Biochemist: Our target is the CBM2 domain of the major extracellular endoglucanase from Xanthomonas campestris pv. campestris.

Its sequence is: PTPTPGTSTFSTKVIVDNSWNGGYCNRVQVTNTGTASGTWSIAVPVTGTVNNAWNATWSQSGSTLRASGVDFNRTLAAGATAEFGFCAAS

The starting nanobody is: EVQLVESGGGLVQAGGSLRLSCAASGFKVSDYTMYWYRQAPGKQRVVVASILESGIAQYSNSVKGRFTISRDNAKNTVYLQMNSLKPEDTAVYYCARALFRPGEMYFHWGQGTQVTVSS

Modelled complex:
Amino acid sequence: PTPTPGTSTFSTKVIVDNSWNGGYCNRVQVTNTGTASGTWSIAVPVTGTVNNAWNATWSQSGSTLRASGVDFNRTLAAGATAEFGFCAAS
Amino acid sequence: EVQLVESGGGLVQAGGSLRLSCAASGFKVSDYTMYWYRQAPGKQRVVVASILESGIAQYSNSVKGRFTISRDNAKNTVYLQMNSLKPEDTAVYYCARALFRPGEMYFHWGQGTQVTVSS
């Protein structure tokens, strides 16, 4: 597919923040790797059941967590990075 | 035990500057994303700025270009430099870090420091 001029593209970096028997919490850093400012919405693979998240609007379908930004961090300029986090039972 | 103690608030005229401090103990500020939130009277607590463990900062649109978050790892302290203050910046400012328990996440908050910007 050919990208549209002025598109936003997002990459993710997952950081394990804490883990324990029966669960974990991760942070996800989202970077706009595109050429235009945009609102981020991403999907990341997860294990277990996500119980909560902060700094994102989220839902889970099977092993996929879908997340988008909140007012503070939703709009990212090209090259900018936002972070959200979640905790899951596994 | 994790503690966060904010200081540096006060009364300032519009256009003025303040520098807030958040002294942390019980963890290293360089290991976590640290946040500044604020709560105006009658409003929900909202994020103002964050600094990732890598040192990358992020700001809400309302403060971008005016506020700067930073930290001093040797003093285990996070700062918020607030310039060009406006009356709408009036709020209690809180330093925060996420606190994790099995199956739960909470933000650990300090007691807050009051910033009042007169017109």

Structural biologist: All structures and binding changes here are computed predictions, not measurements.

Biochemist: Numbering each chain sequentially, take Met105→Arg in the binder's CDR3 loop. The starting design has no reliable pose to show contacts. Does this mutation weaken binding?

Structural biologist: No, predicted binding looks unaffected. The pose remains uncertain, and the starting design stays our baseline.

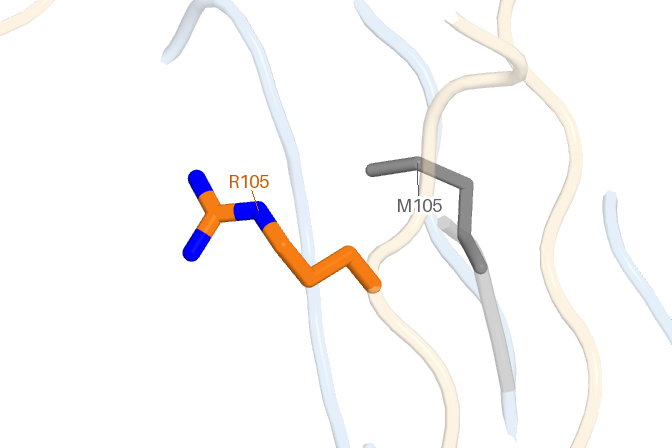
Met105→Arg, with the old binder overlaid on the new pose: old side chains are gray, new ones orange, and target residues blue, though none is near enough here. These views use one predicted model apiece and draw its polar contacts as dashes; only those that persist from model to model count as bonds in the text.

Biochemist: Is Phe100→Ile with Pro102→Asn and Met105→Trp, all in CDR3, an improvement or a regression?

Structural biologist: A predicted regression, so we drop it. Neither design docks convincingly, so contacts cannot say why.

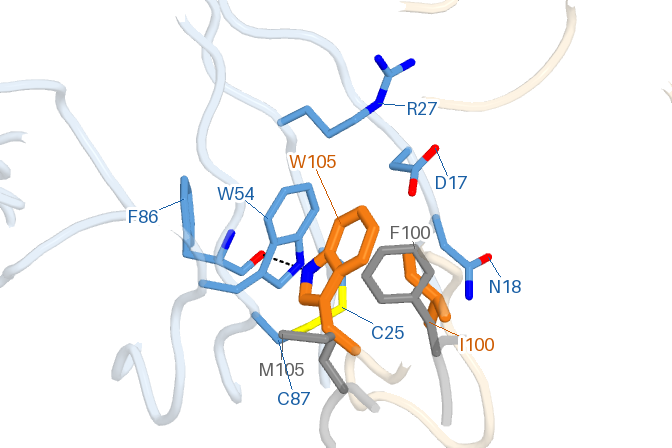
Met105→Trp and Phe100→Ile near target Cys25, Arg27, Trp54 and Cys87.

Biochemist: What consequence does Gln58→Ile in CDR2 have, together with Glu104→Asn and Met105→Lys in CDR3?

Structural biologist: Essentially none for computed binding. There is still no trustworthy pose, and the baseline stands.

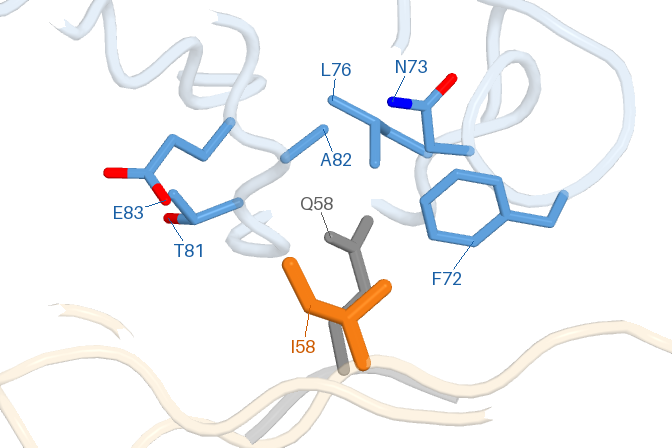
Gln58→Ile near target Phe72, Thr81 and Ala82.

Biochemist: Does Glu104→Gly alone make the association less stable?

Structural biologist: No, it is predicted to become more stable, and this mutant becomes the baseline. A credible pose appears, with Gly104 grazing target Asn52 and Cys87. Losing bulk or charge, or gaining flexibility, may let CDR3 settle.

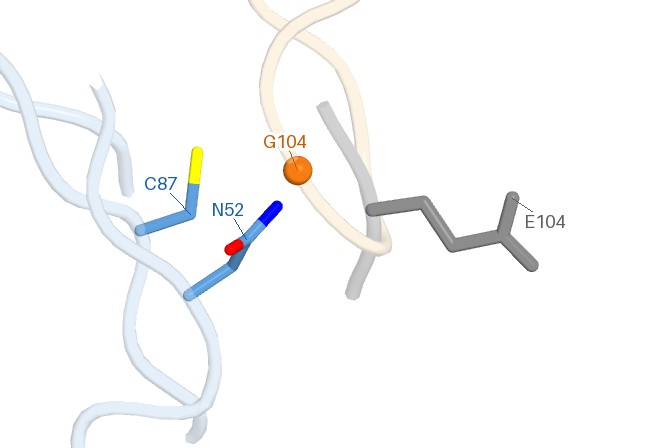
Glu104→Gly near target Asn52 and Cys87.

Biochemist: Suppose someone swaps in Gln58→Asn, Ala98→Ile and Pro102→Gln. Gln58 rests on target Phe72 and Ala82, Pro102 on target Trp20, and Ala98 in CDR3 has no consistent partner. Is that an upgrade?

Structural biologist: Yes, a predicted upgrade, and all three carry forward. Those contacts persist, Asn58 adds a hydrogen bond to the target's Thr81 backbone, and Ile98 reaches target Trp54. Framework Asn61 also bonds to target Asp71. Better polar fit and hydrophobic cover could both help, but no mutation is isolated.

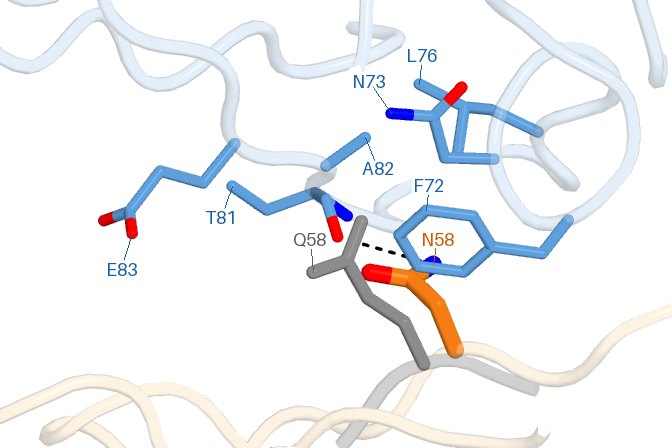
Gln58→Asn near target Phe72, Thr81 and Ala82.

Biochemist: Next come Thr33→Lys, Ile98→Leu and Gly104→Val. Thr33 in CDR1 hydrogen-bonds to target Glu83, Ile98 meets target Trp54, and Gly104 now skims target Trp20, Cys25 and Cys87. Do they strengthen the hold?

Structural biologist: No, modelled binding gets far weaker and the pose becomes unreliable. We keep the baseline. Crowding at 33 or 104 is plausible, but I cannot separate the three.

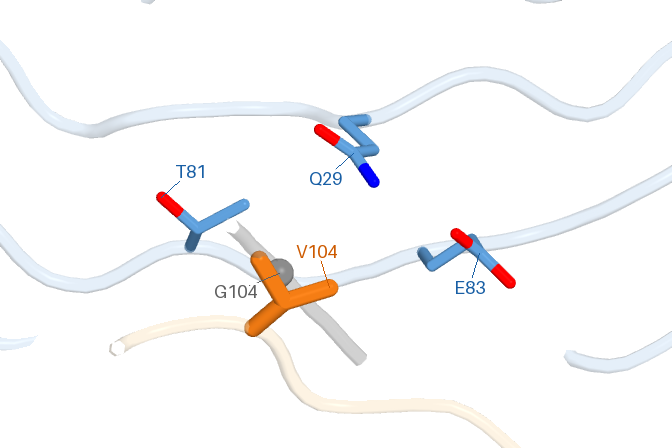
Gly104→Val, with the old binder overlaid on the new pose, near target Gln29, Thr81 and Glu83.

Biochemist: Arg101 in CDR3 only brushes target Asn18 and Trp20. Does Arg101→Ile weaken binding?

Structural biologist: Yes, in the prediction, so arginine stays. Isoleucine brushes the same residues plus target Cys25. Binder Tyr35 and Ser50 gain contacts, while Asn58 leaves target Ala82. These mixed changes don't readily explain the loss.

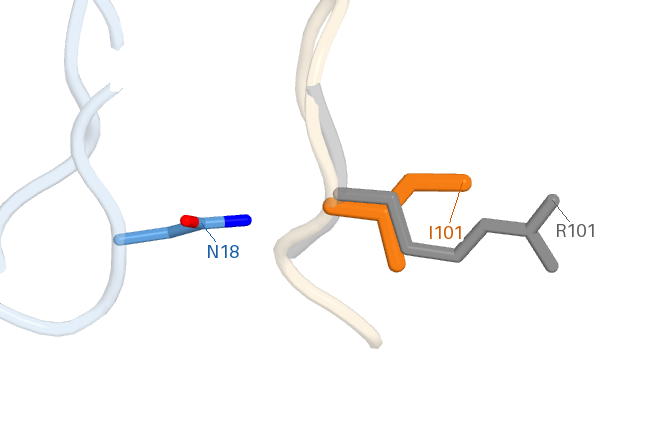
Arg101→Ile beside target Asn18.

Biochemist: Is Gly104→Trp, at that glycine skimming target Trp20, Cys25 and Cys87, an improvement or a regression?

Structural biologist: A computed regression, so glycine stays. Tryptophan finds no lasting partner. Despite gains by binder Tyr35 and Phe100, CDR2 loses contacts with target Gln29, Thr81 and Ala82. Bulk here probably disturbs how the binder sits.

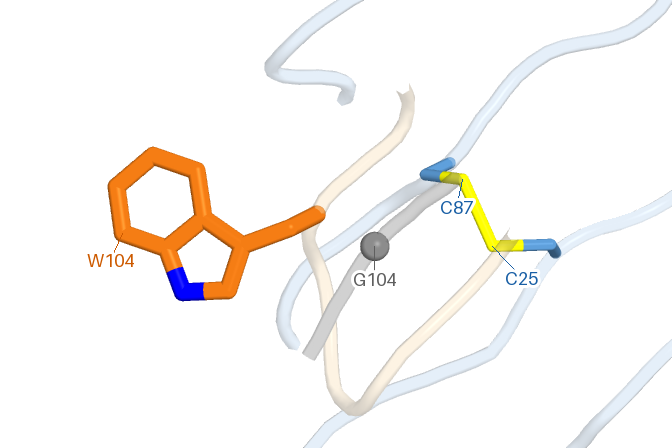
Gly104→Trp near target Cys25 and Cys87.

Biochemist: Ile56 in CDR2 lies against target Thr81. What does Ile56→Thr do to binding?

Structural biologist: Predicted binding is about unchanged, so the baseline holds. Threonine touches target Ala80 and Thr81. Binder Phe100 gains a backbone hydrogen bond to target Asn18, while binder Ser60 leaves target Phe72. Position 56 apparently needn't be hydrophobic.

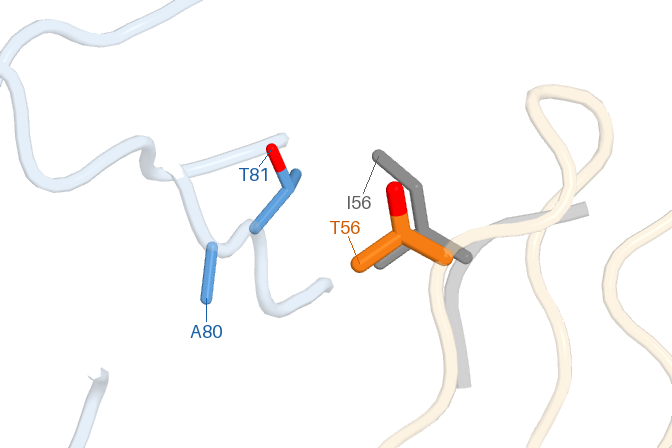
Ile56→Thr beside target Ala80 and Thr81.

Biochemist: Consider Glu53→Arg, Phe100→Ala and Gly104→Trp. Glu53 in CDR2 forms a salt bridge with target Arg27 and a hydrogen bond with Gln29, though it sits near the target's like-charged Glu83. Phe100 covers target Asp17, Cys25, Arg27 and Trp54. Is the association less stable?

Structural biologist: Yes, it is expected to be, so none is kept. Arg53 faces target Arg27 with the same charge, Ala100 retains only target Cys25 and Trp54, and Trp104 grazes target Cys87. Repulsion and lost packing may contribute, but Gly104→Trp is already unfavorable alone.

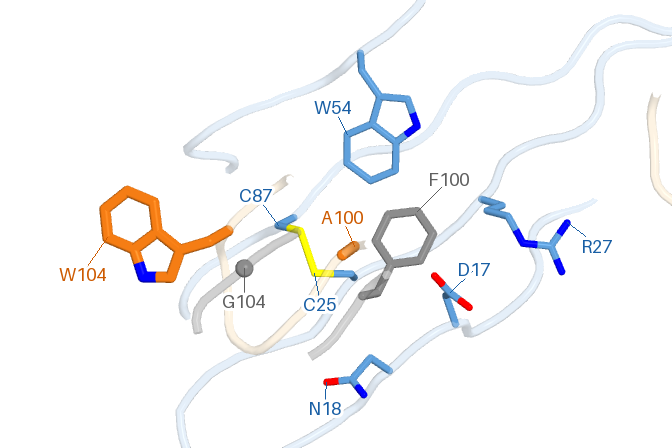
Phe100→Ala and Gly104→Trp near target Asp17, Cys25, Arg27, Trp54 and Cys87.

Biochemist: Now Phe100→Lys, Gly103→Phe and Gly104→Met replace that same ring and two glycines lightly touching target Trp20. Do they tighten the grip?

Structural biologist: No, predicted binding is far weaker, with no dependable pose, so we discard them. Losing the ring at 100 while enlarging both glycines may spoil the loop's fit.

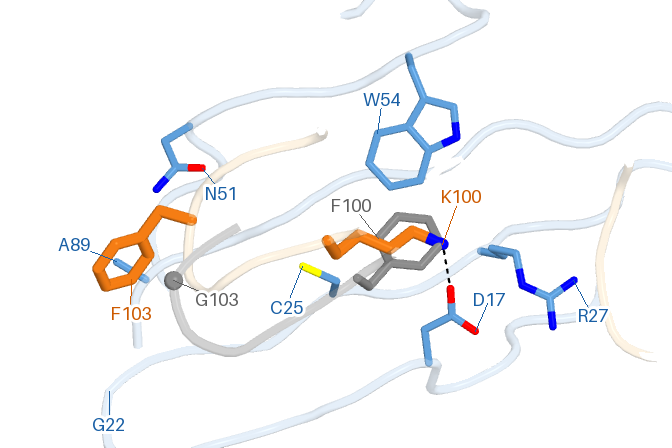
Phe100→Lys and Gly103→Phe near target Asp17, Cys25, Arg27 and Trp54.

Biochemist: Asn58 nestles against target Phe72 and Ala82 and bonds to the Thr81 backbone. Does Asn58→Tyr weaken binding?

Structural biologist: Yes, greatly, by prediction, so asparagine stays. The binder can no longer be placed reliably. The ring is probably too large for this spot.

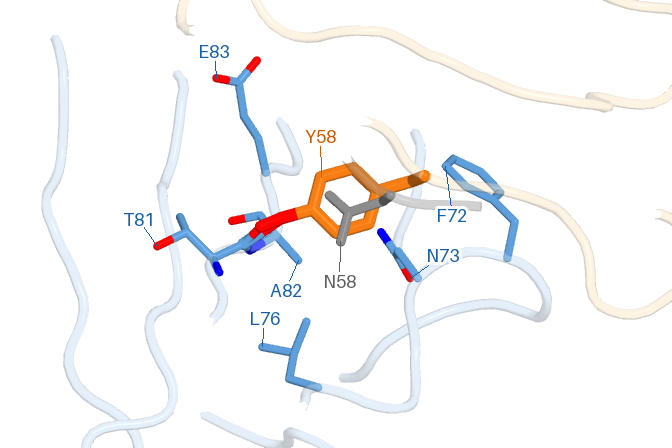
Asn58→Tyr near target Phe72, Asn73, Thr81 and Ala82.

Biochemist: Phe100→Tyr adds a hydroxyl to the ring covering target Asp17, Cys25, Arg27 and Trp54. Improvement or regression?

Structural biologist: A modelled regression, so phenylalanine stays. Tyrosine lies against target Arg27, Trp54 and Gly85, hydrogen-bonding to Asn55 and, through its backbone, Asp17. But the pose shifts: binder Tyr35 trades target Asn55 for Glu83, and binder Leu52 and Ile56 lose packing. Accommodating the hydroxyl seems to cost more than the new bonds return.

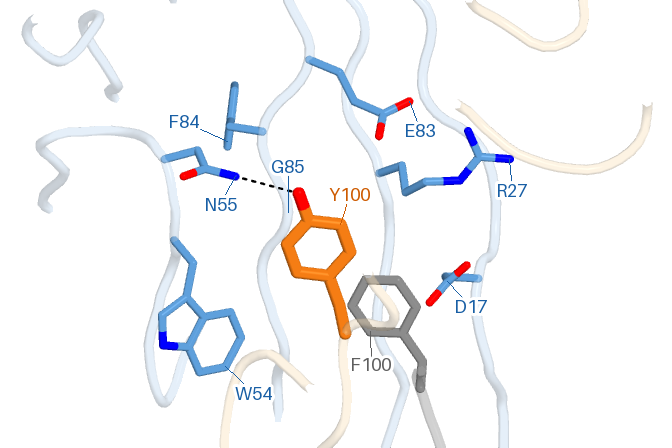
Phe100→Tyr near target Asp17, Arg27, Trp54, Asn55 and Gly85.

Biochemist: What follows from Ile56→Ser, Met105→Arg and Phe107→Trp? Ile56 touches target Thr81, Met105 lies on target Trp54 and Cys87, and Phe107 in CDR3 has no regular contact.

Structural biologist: Predicted binding becomes far stronger, making this the baseline. Ser56 and Arg105 keep those contacts, Arg105 adds target Cys25, and Trp107 still lacks a steady partner. The binder's Gly104 backbone gains a hydrogen bond to target Asn18. CDR3 may be better seated, but no single mutation earns the credit; Met105→Arg alone is neutral in the starting design.

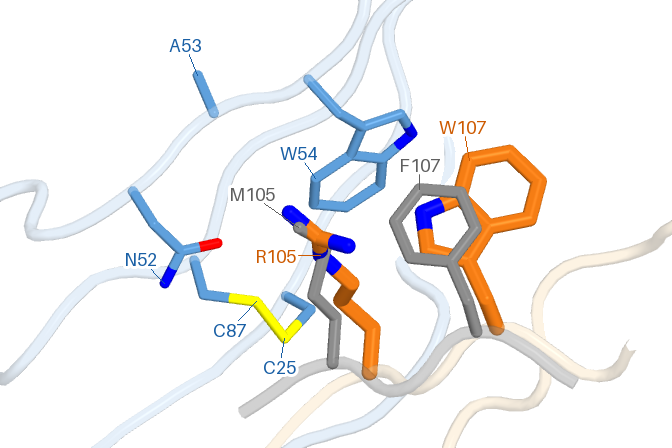
Met105→Arg and Phe107→Trp with target Cys25, Trp54 and Cys87.

Biochemist: Suppose we take Tyr35→Val, Asn58→Leu and Phe100→Gln. Tyr35 in CDR1 hydrogen-bonds to target Asn55, Asn58 now meets target Phe72, Asn73 and Ala82, and Phe100's patch includes target Asn18. An upgrade?

Structural biologist: No, a large predicted downgrade, which we leave behind. No convincing pose remains, perhaps because three separate footholds change at once.

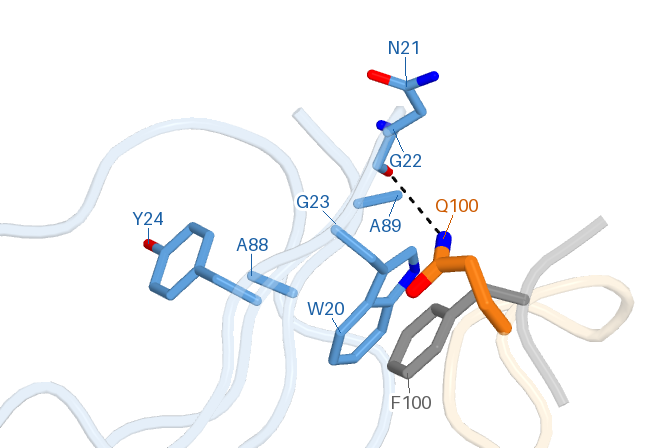
Phe100→Gln, with the old binder overlaid on the new pose, near target Trp20, Asn21 and Tyr24.

Biochemist: Gln102 leans on target Trp20. Does Gln102→Trp strengthen the hold?

Structural biologist: No, computed binding is probably weaker, so glutamine stays. Tryptophan only grazes target Ser19 and Trp20. Binder Arg105 gains a hydrogen bond to target Asn52, but framework Asn61 loses packing against target Asp71. The two tryptophans may be poorly placed to stack.

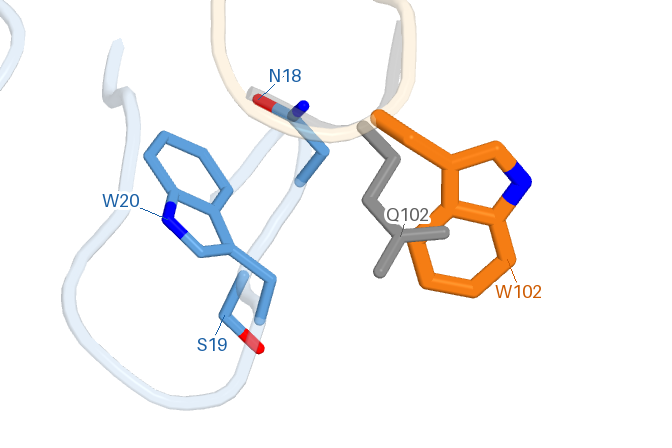
Gln102→Trp near target Asn18, Ser19 and Trp20.

Biochemist: Do Arg101→Ile, Arg105→Asn and Tyr106→Gln weaken binding? Arg101's backbone bonds to target Asn18, Arg105 spans target Cys25, Trp54 and Cys87, and neighboring Tyr106 has no stable contact.

Structural biologist: Yes, they are predicted to, so the baseline stands. Ile101 keeps the backbone bond, Asn105 bonds to target Asn52 but loses Cys25, and Gln106 stays unengaged. Binder Trp107 reaches target Trp54, while Gln102 leaves target Trp20. Lost packing may matter, though Arg101→Ile alone is unfavorable on an earlier baseline.

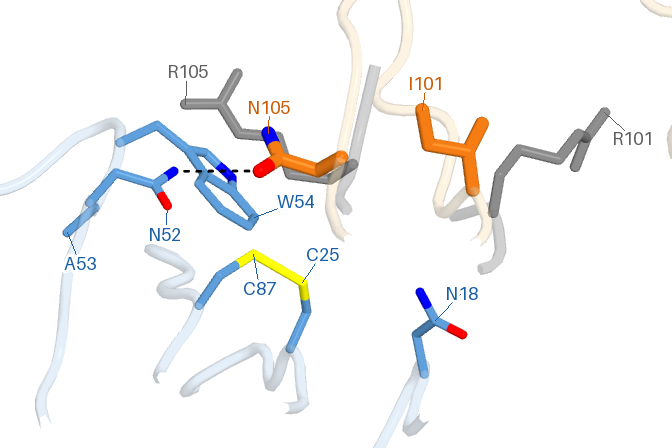
Arg105→Asn and Arg101→Ile near target Asn18, Cys25, Asn52 and Trp54.

Biochemist: Take Thr33→Arg, Ser56→Trp and Gly103→Val. The old residues respectively bond to target Glu83, rest on Thr81 and skim Trp20. Improvement or regression?

Structural biologist: A severe predicted regression, leaving the pose unresolved, so none is kept. All three add bulk, which suggests crowding without identifying a culprit.

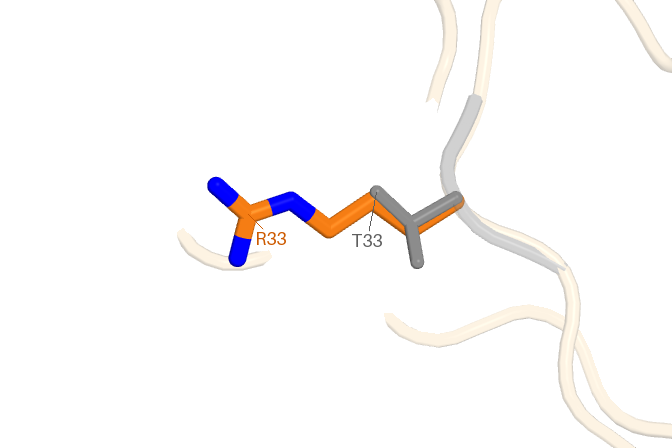
Thr33→Arg, with the old binder overlaid on the new pose and no target residue near enough to draw.

Biochemist: Which design comes out best overall?

Structural biologist: The one carrying Ile56→Ser, Gln58→Asn, Ala98→Ile, Pro102→Gln, Glu104→Gly, Met105→Arg and Phe107→Trp. It has a confidently modelled interface and is predicted to bind far better than the start.

Its sequence is: EVQLVESGGGLVQAGGSLRLSCAASGFKVSDYTMYWYRQAPGKQRVVVASILESGSANYSNSVKGRFTISRDNAKNTVYLQMNSLKPEDTAVYYCARILFRQGGRYWHWGQGTQVTVSS

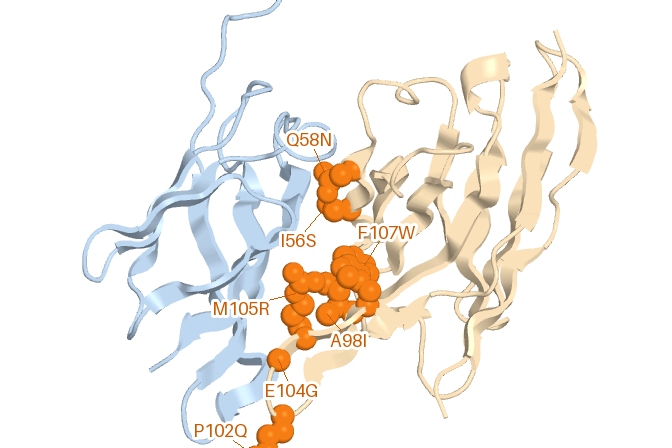
The final complex, with the target pale blue, the binder pale orange and side chains differing from the start as orange spheres.

Biochemist: What does this target want from a binder?

Structural biologist: The predictions favor a CDR3 that covers the target's Trp54, Cys25 and Cys87 patch, using phenylalanine at 100, a hydrophobic isoleucine at 98 and a long side chain such as arginine at 105. Binder Gln102 rests on target Trp20, and the backbones of Arg101 and a small, flexible Gly104 bond to target Asn18.

In CDR2 they favor a compact asparagine at 58 against target Phe72, and accept a small polar residue at 56. The choices at 58, 98, 102 and 105 arrive in groups, so their individual worth is less certain. Binder Thr33, Tyr35, Glu53 and Asn61 supply hydrogen bonds to target Glu83, Asn55, Gln29 and Asp71, respectively.

Single mutations argue against bulky rings at 58 and 104, tyrosine at 100, isoleucine at 101 and probably tryptophan at 102. Positive charges at 33 or 53 and bulk at 103 also look unfavorable, though only combined mutants speak to that.